Researcher: This site poses a chemical problem: a binder has to cover exposed hydrophobic side chains while accommodating the acidic and basic residues among them. The surface is mostly helical and belongs to a putative nucleic acid-binding protein containing a PIN domain.

The target sequence is: MLVLDSSIYASIIVKDEFYEACKELVRQRSATLDLSFAESANVIWKQIYQLKRIPSEEADMRAEMLVKLIKYSKIYISSDFLPDATAIAVKYGITVYDSLFITLAKTLDLKFATTDEKLRKMLGKRELKKIFF

The starting minibinder, 75 residues long, is: MPSPKVLLKMDPKEAVDLLEVLLFIAGYNEEQDEAAEEIENSINLEEVTSEEFFNNPAIIKAFYLKAKKQLEEQQ

Here is the predicted structure of the unmutated complex.
Amino acid sequence: MLVLDSSIYASIIVKDEFYEACKELVRQRSATLDLSFAESANVIWKQIYQLKRIPSEEADMRAEMLVKLIKYSKIYISSDFLPDATAIAVKYGITVYDSLFITLAKTLDLKFATTDEKLRKMLGKRELKKIFF
Amino acid sequence: MPSPKVLLKMDPKEAVDLLEVLLFIAGYNEEQDEAAEEIENSINLEEVTSEEFFNNPAIIKAFYLKAKKQLEEQQ
């Protein structure tokens, strides 16, 4: 079982270069945070307004599919992890958003999967290397 | 719930990819293949309601079969 951040679900719904890899990760047993709903939906908004790649008429169907896709995973409540996540965020100089997913993975003793290669490289050379899938 | 009609109008390749994911989520299985083919061949998919679509894996599969046929027609 893996912890997936919002980037995994977003890649599937907007079909970026990680689409096939992310589909395989979601087909396994997975865990995520409630935070994933809003963060991944914002990627649809960017595809419509900033990148103009997706017609706005598709927005509600893609958002509904995101909801169903994320609910396929076991969903944890971000506030339950916030104190530990804030400490980790301060310690490593990362966002609280990223730290919440890392804290979930540490608490459950699970690997963490993300499409954020910058985050993976930054933390993969440090004491958190073993958490990454 | 959004109308599934948009899936018939979007790029068939995009529709196939999204419908494949939705079939996995809905728990589609081979026992529904015959029903899905009958639905795809005999029912006007543009008239399918959101409730019918999201609650029936065979209907979701029928949309997938239609999208696949549309994609093949582009080749």
């Amino acid at each position: 079982m893996l912890v997936l951040d919002s980037s995994i679900y977003a890649s599937i719904i907007v079909k970026d270069e990680f689409y096939e890899a992310c589909k395989e990760l979601v087909r396994q047993r997975s865990a995520t945070l409630d935070l994933s709903f809003a963060e991944s939906a914002n990627v649809i908004w960017k595809q419509i307004y900033q990148l103009k790649r997706i017609p706005s008429e598709e927005a509600d169907m893609r958002a509904e599919m995101l909801v169903k896709l994320i609910k396929y995973s076991k969903i944890y409540i971000s506030s339950d992890f916030l104190p530990d996540a804030t400490a980790i965020a301060v310690k490593y100089g990362i966002t609280v958003y990223d730290s919440l997913f890392i804290t979930l993975a540490k608490t459950l003793d699970l690997k963490f999967a993300t499409t954020d290669e910058k985050l993976r490289k930054m933390l993969g050379k440090r004491e958190l290397k073993k958490i990454f899938f | 719930m959004p109308s599934p009609k948009v899936l018939l109008k979007m790029d068939p390749k995009e529709a196939v990819d999204l419908l494949e994911v939705l079939l996995f989520i809905a728990g589609y299985n081979e026992e529904q293949d015959e029903a899905a083919e009958e639905i795809e061949n005999s029912i006007n998919l543009e008239e399918v309601t959101s409730e019918e679509f999201f609650n029936n894996p065979a209907i979701i599969k029928a949309f997938y079969l239609k999208a696949k046929k549309q994609l093949e027609e582009q080749q």

Modeller: All the structures and binding outcomes we discuss are computed, not measured. Initially, binder helix 2 lies across target I12, I13, Y19, M65 and L69, with salt bridges alongside. Binder helix 1 and F54 of helix 4 meet the area around target M61. Each step makes replacements in the best design so far and is compared with it.

Researcher: How would you tag the L18F and S50L variant: better, worse or tie?

Modeller: Worse, by prediction. In helix 2, L18 rests against target I13, R62 and M65, whereas phenylalanine loses I13, perhaps because its flat ring fits less well. L50 in helix 4 only grazes target M61 and E64, and binder P2 loses its contacts. The starting design stays.

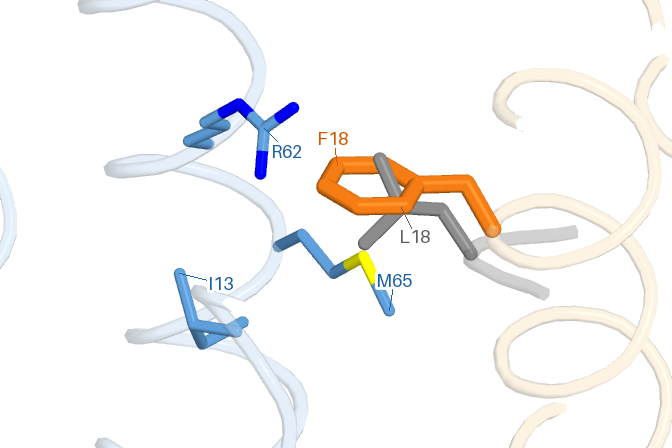
L18F beside target I13, R62 and M65, with the old side chain gray, the new one orange and target residues blue. The close-ups each come from a single predicted structure, whose polar contacts are dashed; some don't hold up in repeat predictions, and the text doesn't count them.

Researcher: Can you tell me whether E40M with V48I damages the interface?

Modeller: No, predicted binding holds about level. Neither position 40 in helix 3 nor position 48 in a loop has a lasting target contact, before or after. Neither replacement is kept.

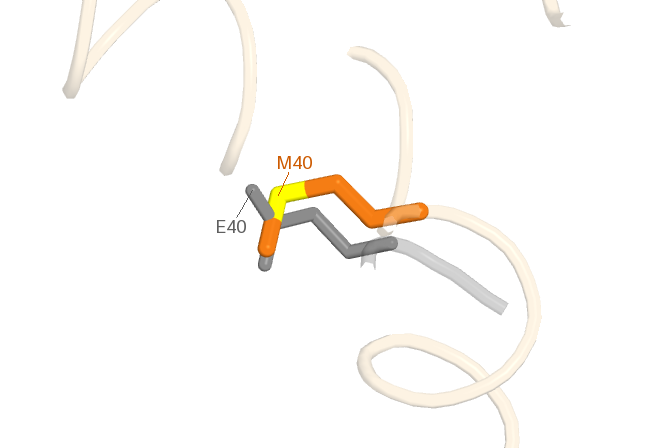
E40M, with no target residue near enough to draw.

Researcher: Is binding gained or reduced with M1Y and L7I?

Modeller: Reduced, in the prediction. The terminal M1 brushes target E64, and L7 in helix 1 leans on target M61. The variant cannot be placed reliably, so contacts cannot explain the decline.

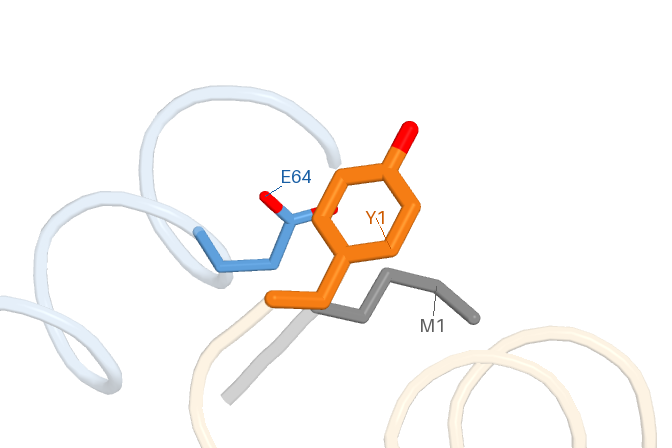
M1Y near target E64.

Researcher: Is binding lower or higher after E14D and S50L?

Modeller: Far higher, as modelled, and this becomes the best design so far. In helix 2, E14 forms salt bridges with target R53 and R62. The shorter aspartate keeps R62 and now lies against target K15, pairing with its charge. L50 covers target M61 and E64, where serine has no steady contact. Binder F53 also gains target M61, and F54 gains target M65. Better charge placement and added hydrophobic burial may both contribute, but this step cannot separate them.

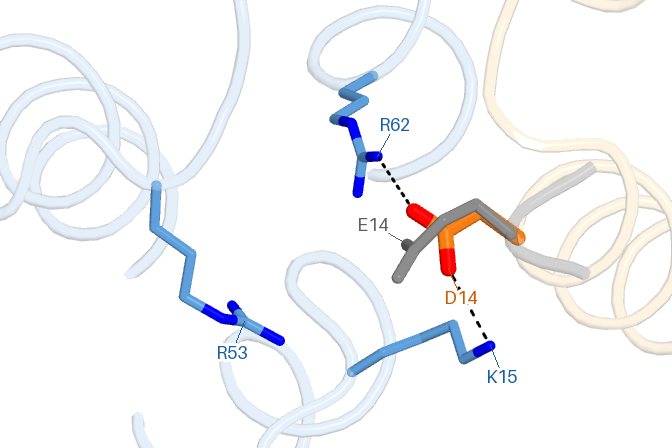
E14D with target K15, R53 and R62.

Researcher: I'm tempted to drop L7I with V21I. Would I miss a better binder?

Modeller: No, drop it; predicted binding declines sharply. V21 in helix 2 nestles among target I12, Y19 and K23, and isoleucine loses I12 despite being larger. Position 7 trades target M61 and M65 for E57, while binder V6 and M10 lose contacts. Either disturbance could be responsible.

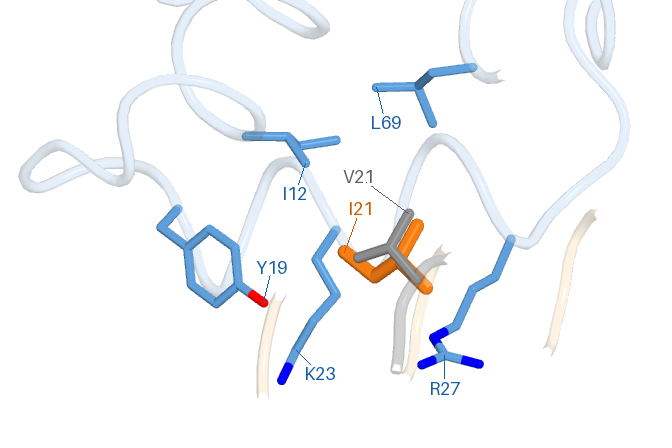
V21I among target I12, Y19, K23, R27 and L69.

Researcher: Better, worse or tie for P4Q with F54L?

Modeller: Far worse, by prediction. The F54 ring spans target M61, E64, M65 and K68, but leucine retains only K68. Binder L50 and F53 also leave target M61, suggesting that the ring helps seat helix 4. In helix 1, Q4 gives up proline's faint touch on that same methionine.

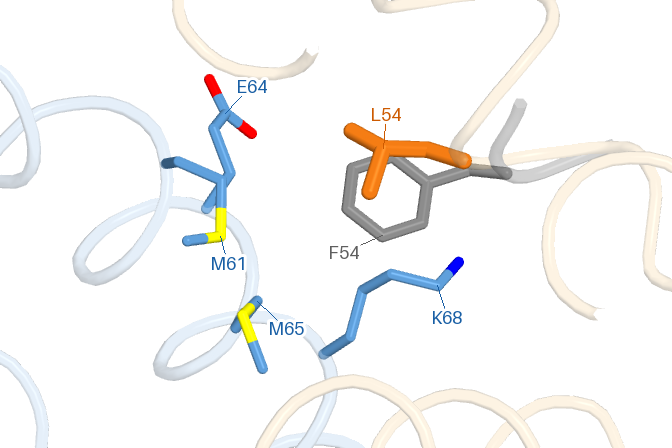
F54L facing target M61, E64, M65 and K68.

Researcher: Does V21L with E40L damage the interface?

Modeller: Yes, binding is expected to suffer badly. L21 keeps target I12 and K23 but exchanges Y19 for L69. Position 40 still makes no stable contact, so I suspect a poorer fit at 21, although an effect of E40L on the fold remains possible.

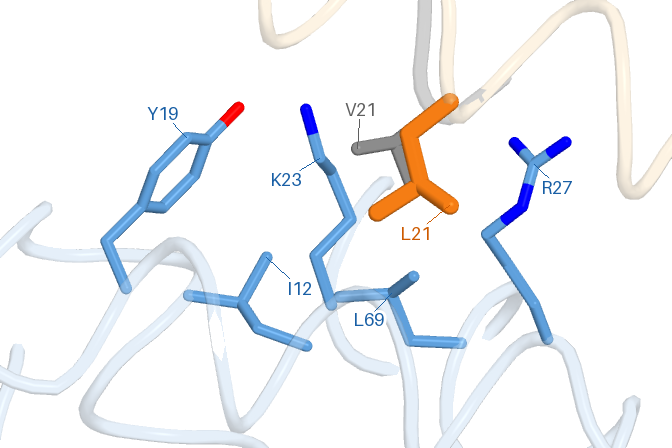
V21L with target I12, Y19, K23, R27 and L69.

Researcher: Do L7A and F54I gain binding or reduce it?

Modeller: They reduce predicted binding. The small A7 meets target E58 instead of M61 and M65, and neighbouring helix 1 contacts rearrange. I54 holds target E64, M65 and K68 but misses M61. Both positions thus withdraw from one methionine, a plausible cost even though binder L8 now reaches it.

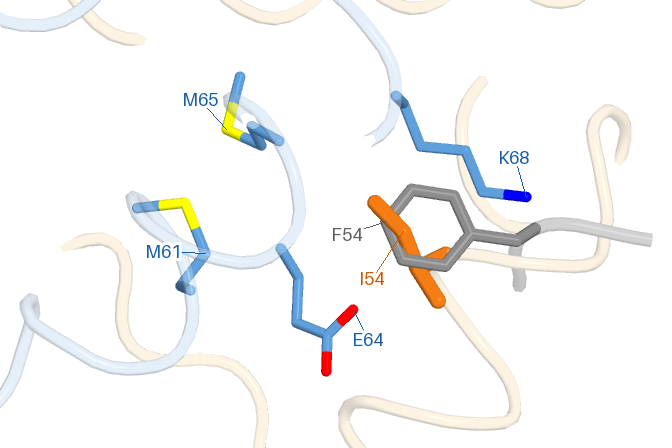
F54I beside target M61, E64, M65 and K68.

Researcher: And after V6I with F54I, is binding lower or higher?

Modeller: Much lower, as computed. I6 in helix 1 adds target E57 to its contacts with E58 and M61. Here I54 retains only target K68, adding a backbone hydrogen bond to it, and binder D14 loses its salt bridge to target R62. The same replacement at 54 can evidently settle differently depending on its companion.

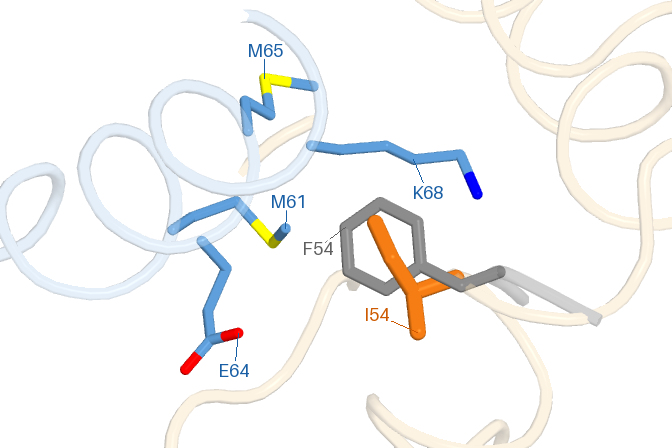
F54I and target M61, E64, M65 and K68.

Researcher: Would dropping D17T with L22F mean missing a better binder?

Modeller: No, modelled binding declines. Both sit in helix 2. Threonine preserves the backbone hydrogen bond to target Y19 but cannot replace aspartate's salt bridge to target K15, and binder D14 loses that lysine too. F22 adds target K68 to leucine's contact with M65, apparently too little compensation for the lost charge pairs.

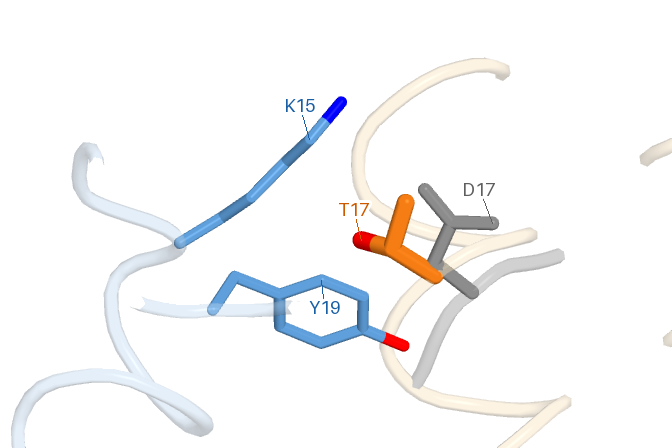
D17T next to target K15 and Y19.

Researcher: Which tag fits D17E with F53A?

Modeller: Far worse, in the prediction. E17 keeps aspartate's contacts with target K15 and Y19, but binder D14 loses its packing against K15 and its bridge to target R62. In helix 4, alanine lacks the ring that reaches target M61. The longer acid may disturb its neighbour, the missing ring may matter, or both.

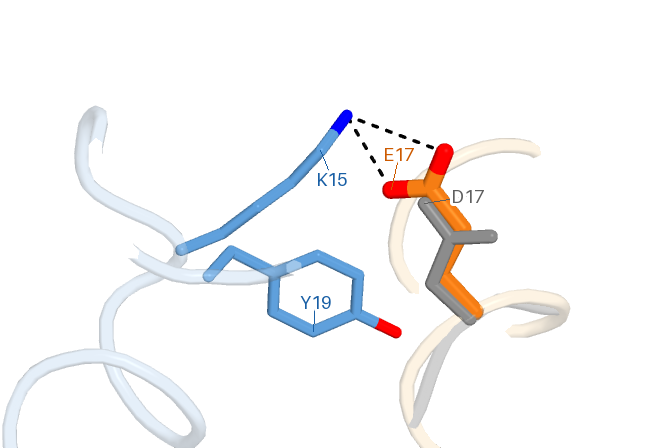
D17E next to target K15 and Y19.

Researcher: Would P4V with V21L harm the interface?

Modeller: Yes, predicted binding suffers greatly. V4 loses proline's glancing contact with target M61. L21 touches target K23 and L69, leaving I12 and Y19, and the bridge from binder D14 to target R62 disappears. With the earlier steps, this suggests that position 21 has little room beyond valine, though none changes it alone.

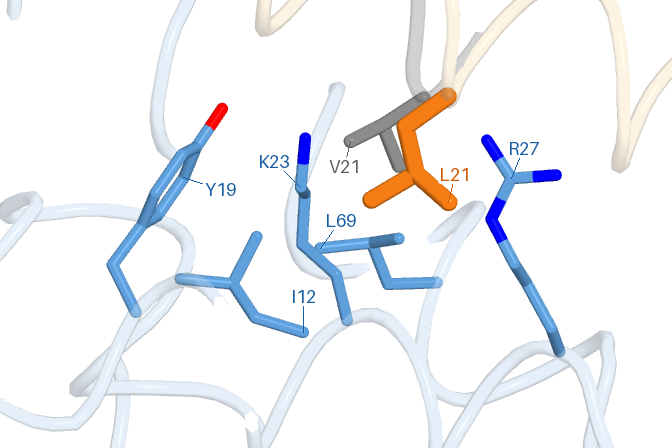
V21L amid target I12, Y19, K23, R27 and L69.

Researcher: Is binding gained or reduced with L50S and F53V?

Modeller: Reduced, as modelled. Serine gives up leucine's hold on target M61 and E64, and valine no longer reaches M61 as phenylalanine does. Helix 4 probably needs longer nonpolar side chains to cover that methionine.

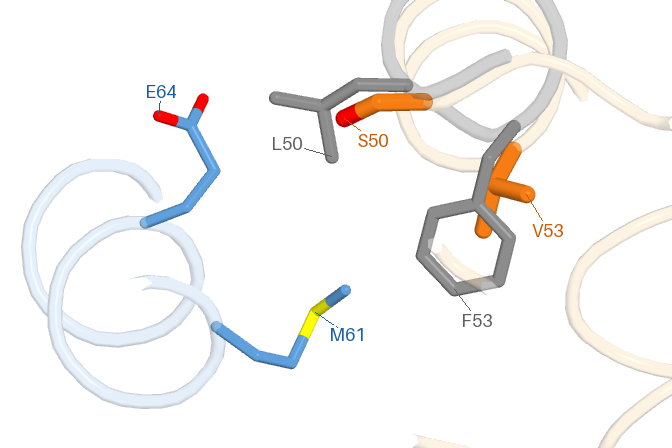
L50S and F53V opposite target M61 and E64.

Researcher: Is it lower or higher when L50S comes with L22A?

Modeller: Predicted binding is far lower. S50 again releases target M61 and E64, while A22 only skims target M65, which leucine sits against. Binder D14 also loses both salt bridges, so trimming these hydrophobic side chains may unsettle the charged contacts as well.

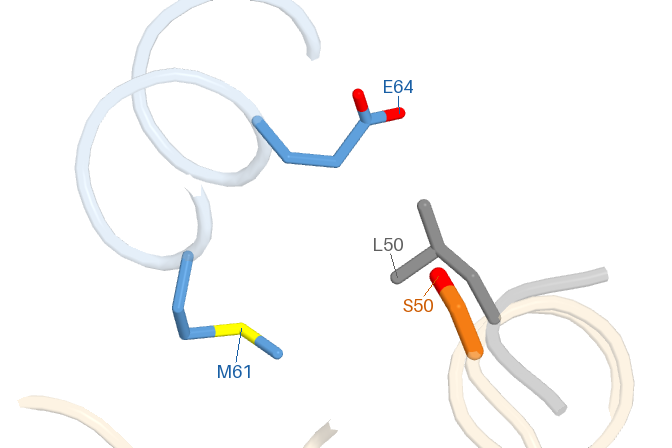
L50S opposite target M61 and E64.

Researcher: Would I miss an improvement by leaving out D17G with L22K?

Modeller: No, expected binding falls steeply. No reliable bound arrangement emerges, so any explanation is tentative. Glycine removes the acid paired with target K15 and tends to loosen helices, while lysine puts a charge where leucine meets target M65.

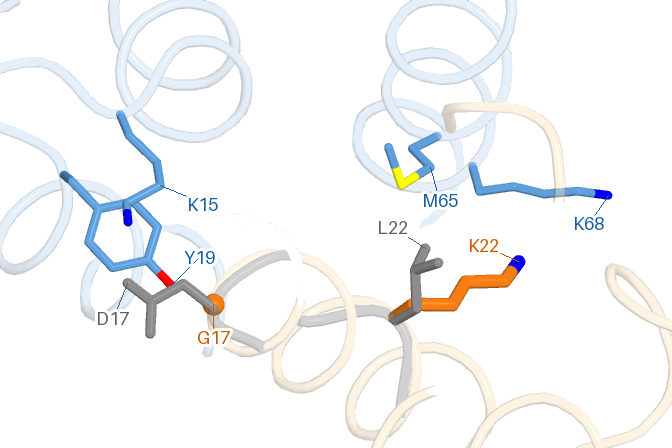
D17G and L22K laid onto the earlier design's pose, with target K15, Y19, M65 and K68.

Researcher: Better, worse or tie for D17P with F54H?

Modeller: Far worse by prediction, again without a trustworthy placement. Proline removes the charge facing target K15 and may distort helix 2. Histidine is smaller and more polar than phenylalanine, probably a poorer partner for target M61 and M65.

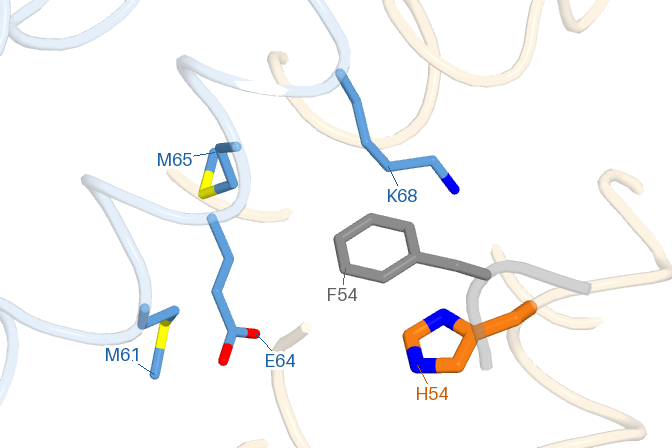
F54H with target M61, E64, M65 and K68.

Researcher: Can you tell whether V6N with F24W damages the interface?

Modeller: Yes, modelled binding suffers. In helix 2, W24 keeps phenylalanine's contacts with target R27 and Y72 and adds V26. However, polar N6 merely brushes target D60 and M61, whereas valine rests on E58 and M61. Binder F53 and F54 also lose their methionine contacts, which may outweigh anything the larger ring adds.

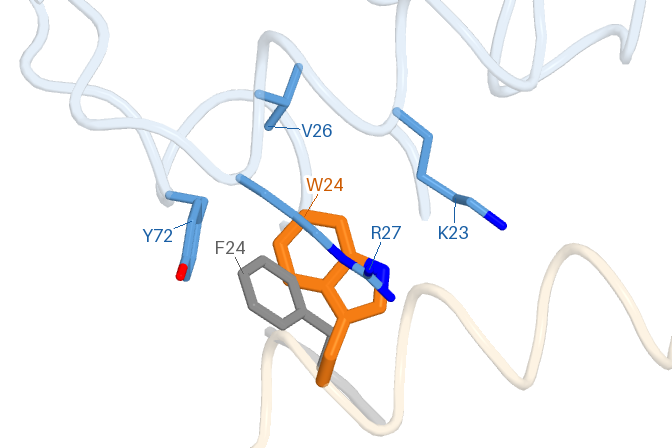
F24W near target K23, V26, R27 and Y72.

Researcher: Gained or reduced with F24H and F54V?

Modeller: Predicted binding is greatly reduced. H24 hydrogen-bonds to target R27 but loses Y72. V54 leaves target M61, E64 and M65, contacting V67 and K68. The binder shifts, with its M10 taking over the target methionines from L7. Shrinking both rings seems to remove support for the earlier arrangement.

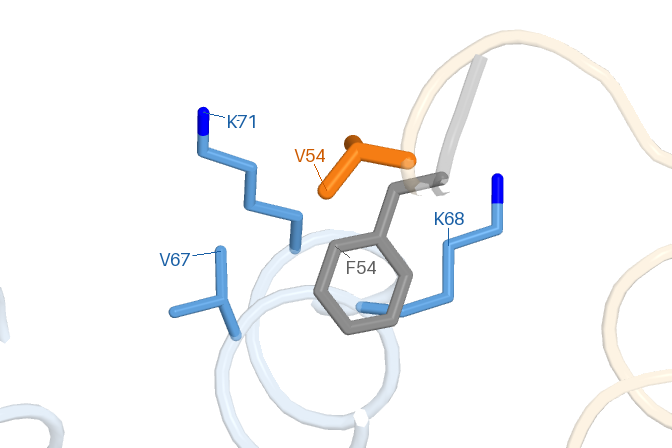
F54V with target V67, K68 and K71, the old binder laid onto the new pose.

Researcher: Is binding lower or higher after F54W and Q70L?

Modeller: Higher, as predicted, making this the best design so far. Tryptophan stays against target E64, M65 and K68 and adds a hydrogen bond to E64; unlike phenylalanine, its ring carries an NH donor. Target M61 loses binder positions 7, 53 and 54 but regains P2. Position 70 in helix 5 has no steady target contact either way. F54W is therefore the likelier cause, though it is not isolated.

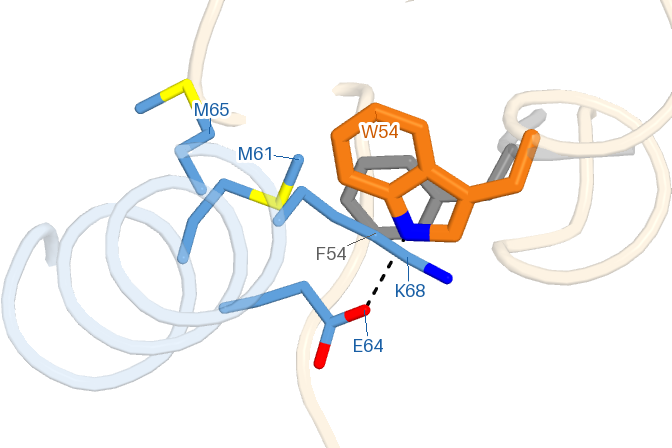
F54W against target M61, E64, M65 and K68.

Researcher: Which design is best overall?

Modeller: The one carrying E14D, S50L, F54W and Q70L. It is predicted to bind far better than the start, with a confidently modelled interface.

Its sequence is: MPSPKVLLKMDPKDAVDLLEVLLFIAGYNEEQDEAAEEIENSINLEEVTLEEFWNNPAIIKAFYLKAKKLLEEQQ

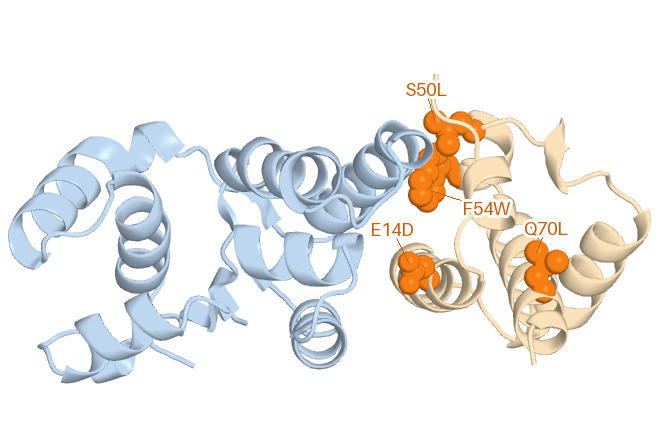
The whole final complex, target pale blue and binder pale orange, with side chains that differ from the start as orange spheres.

Researcher: What does this target want from a binder?

Modeller: On binder helix 2, the predictions favor short acids at 14 and 17, both pairing with target K15 and the first also with target R62, while E20 pairs with target K23. Hydrophobic fit matters alongside them: leucines at 18 and 22 for target M65, a compact valine at 21 for target I12 and Y19, and F24 and I25 against target Y72.

On helix 4, they favor leucine at 50 over target M61 and a large aromatic at 54, preferably tryptophan, which can cover target M65 and hydrogen-bond to E64. Binder V6 and L7 supply further nonpolar cover from helix 1.

Because the replacements come in pairs, these individual preferences are inferences. Still, the predictions argue against enlarging 21, neutralising or lengthening 17, shrinking 50, 53 or 54, and putting small polar or charged side chains against the target's methionines.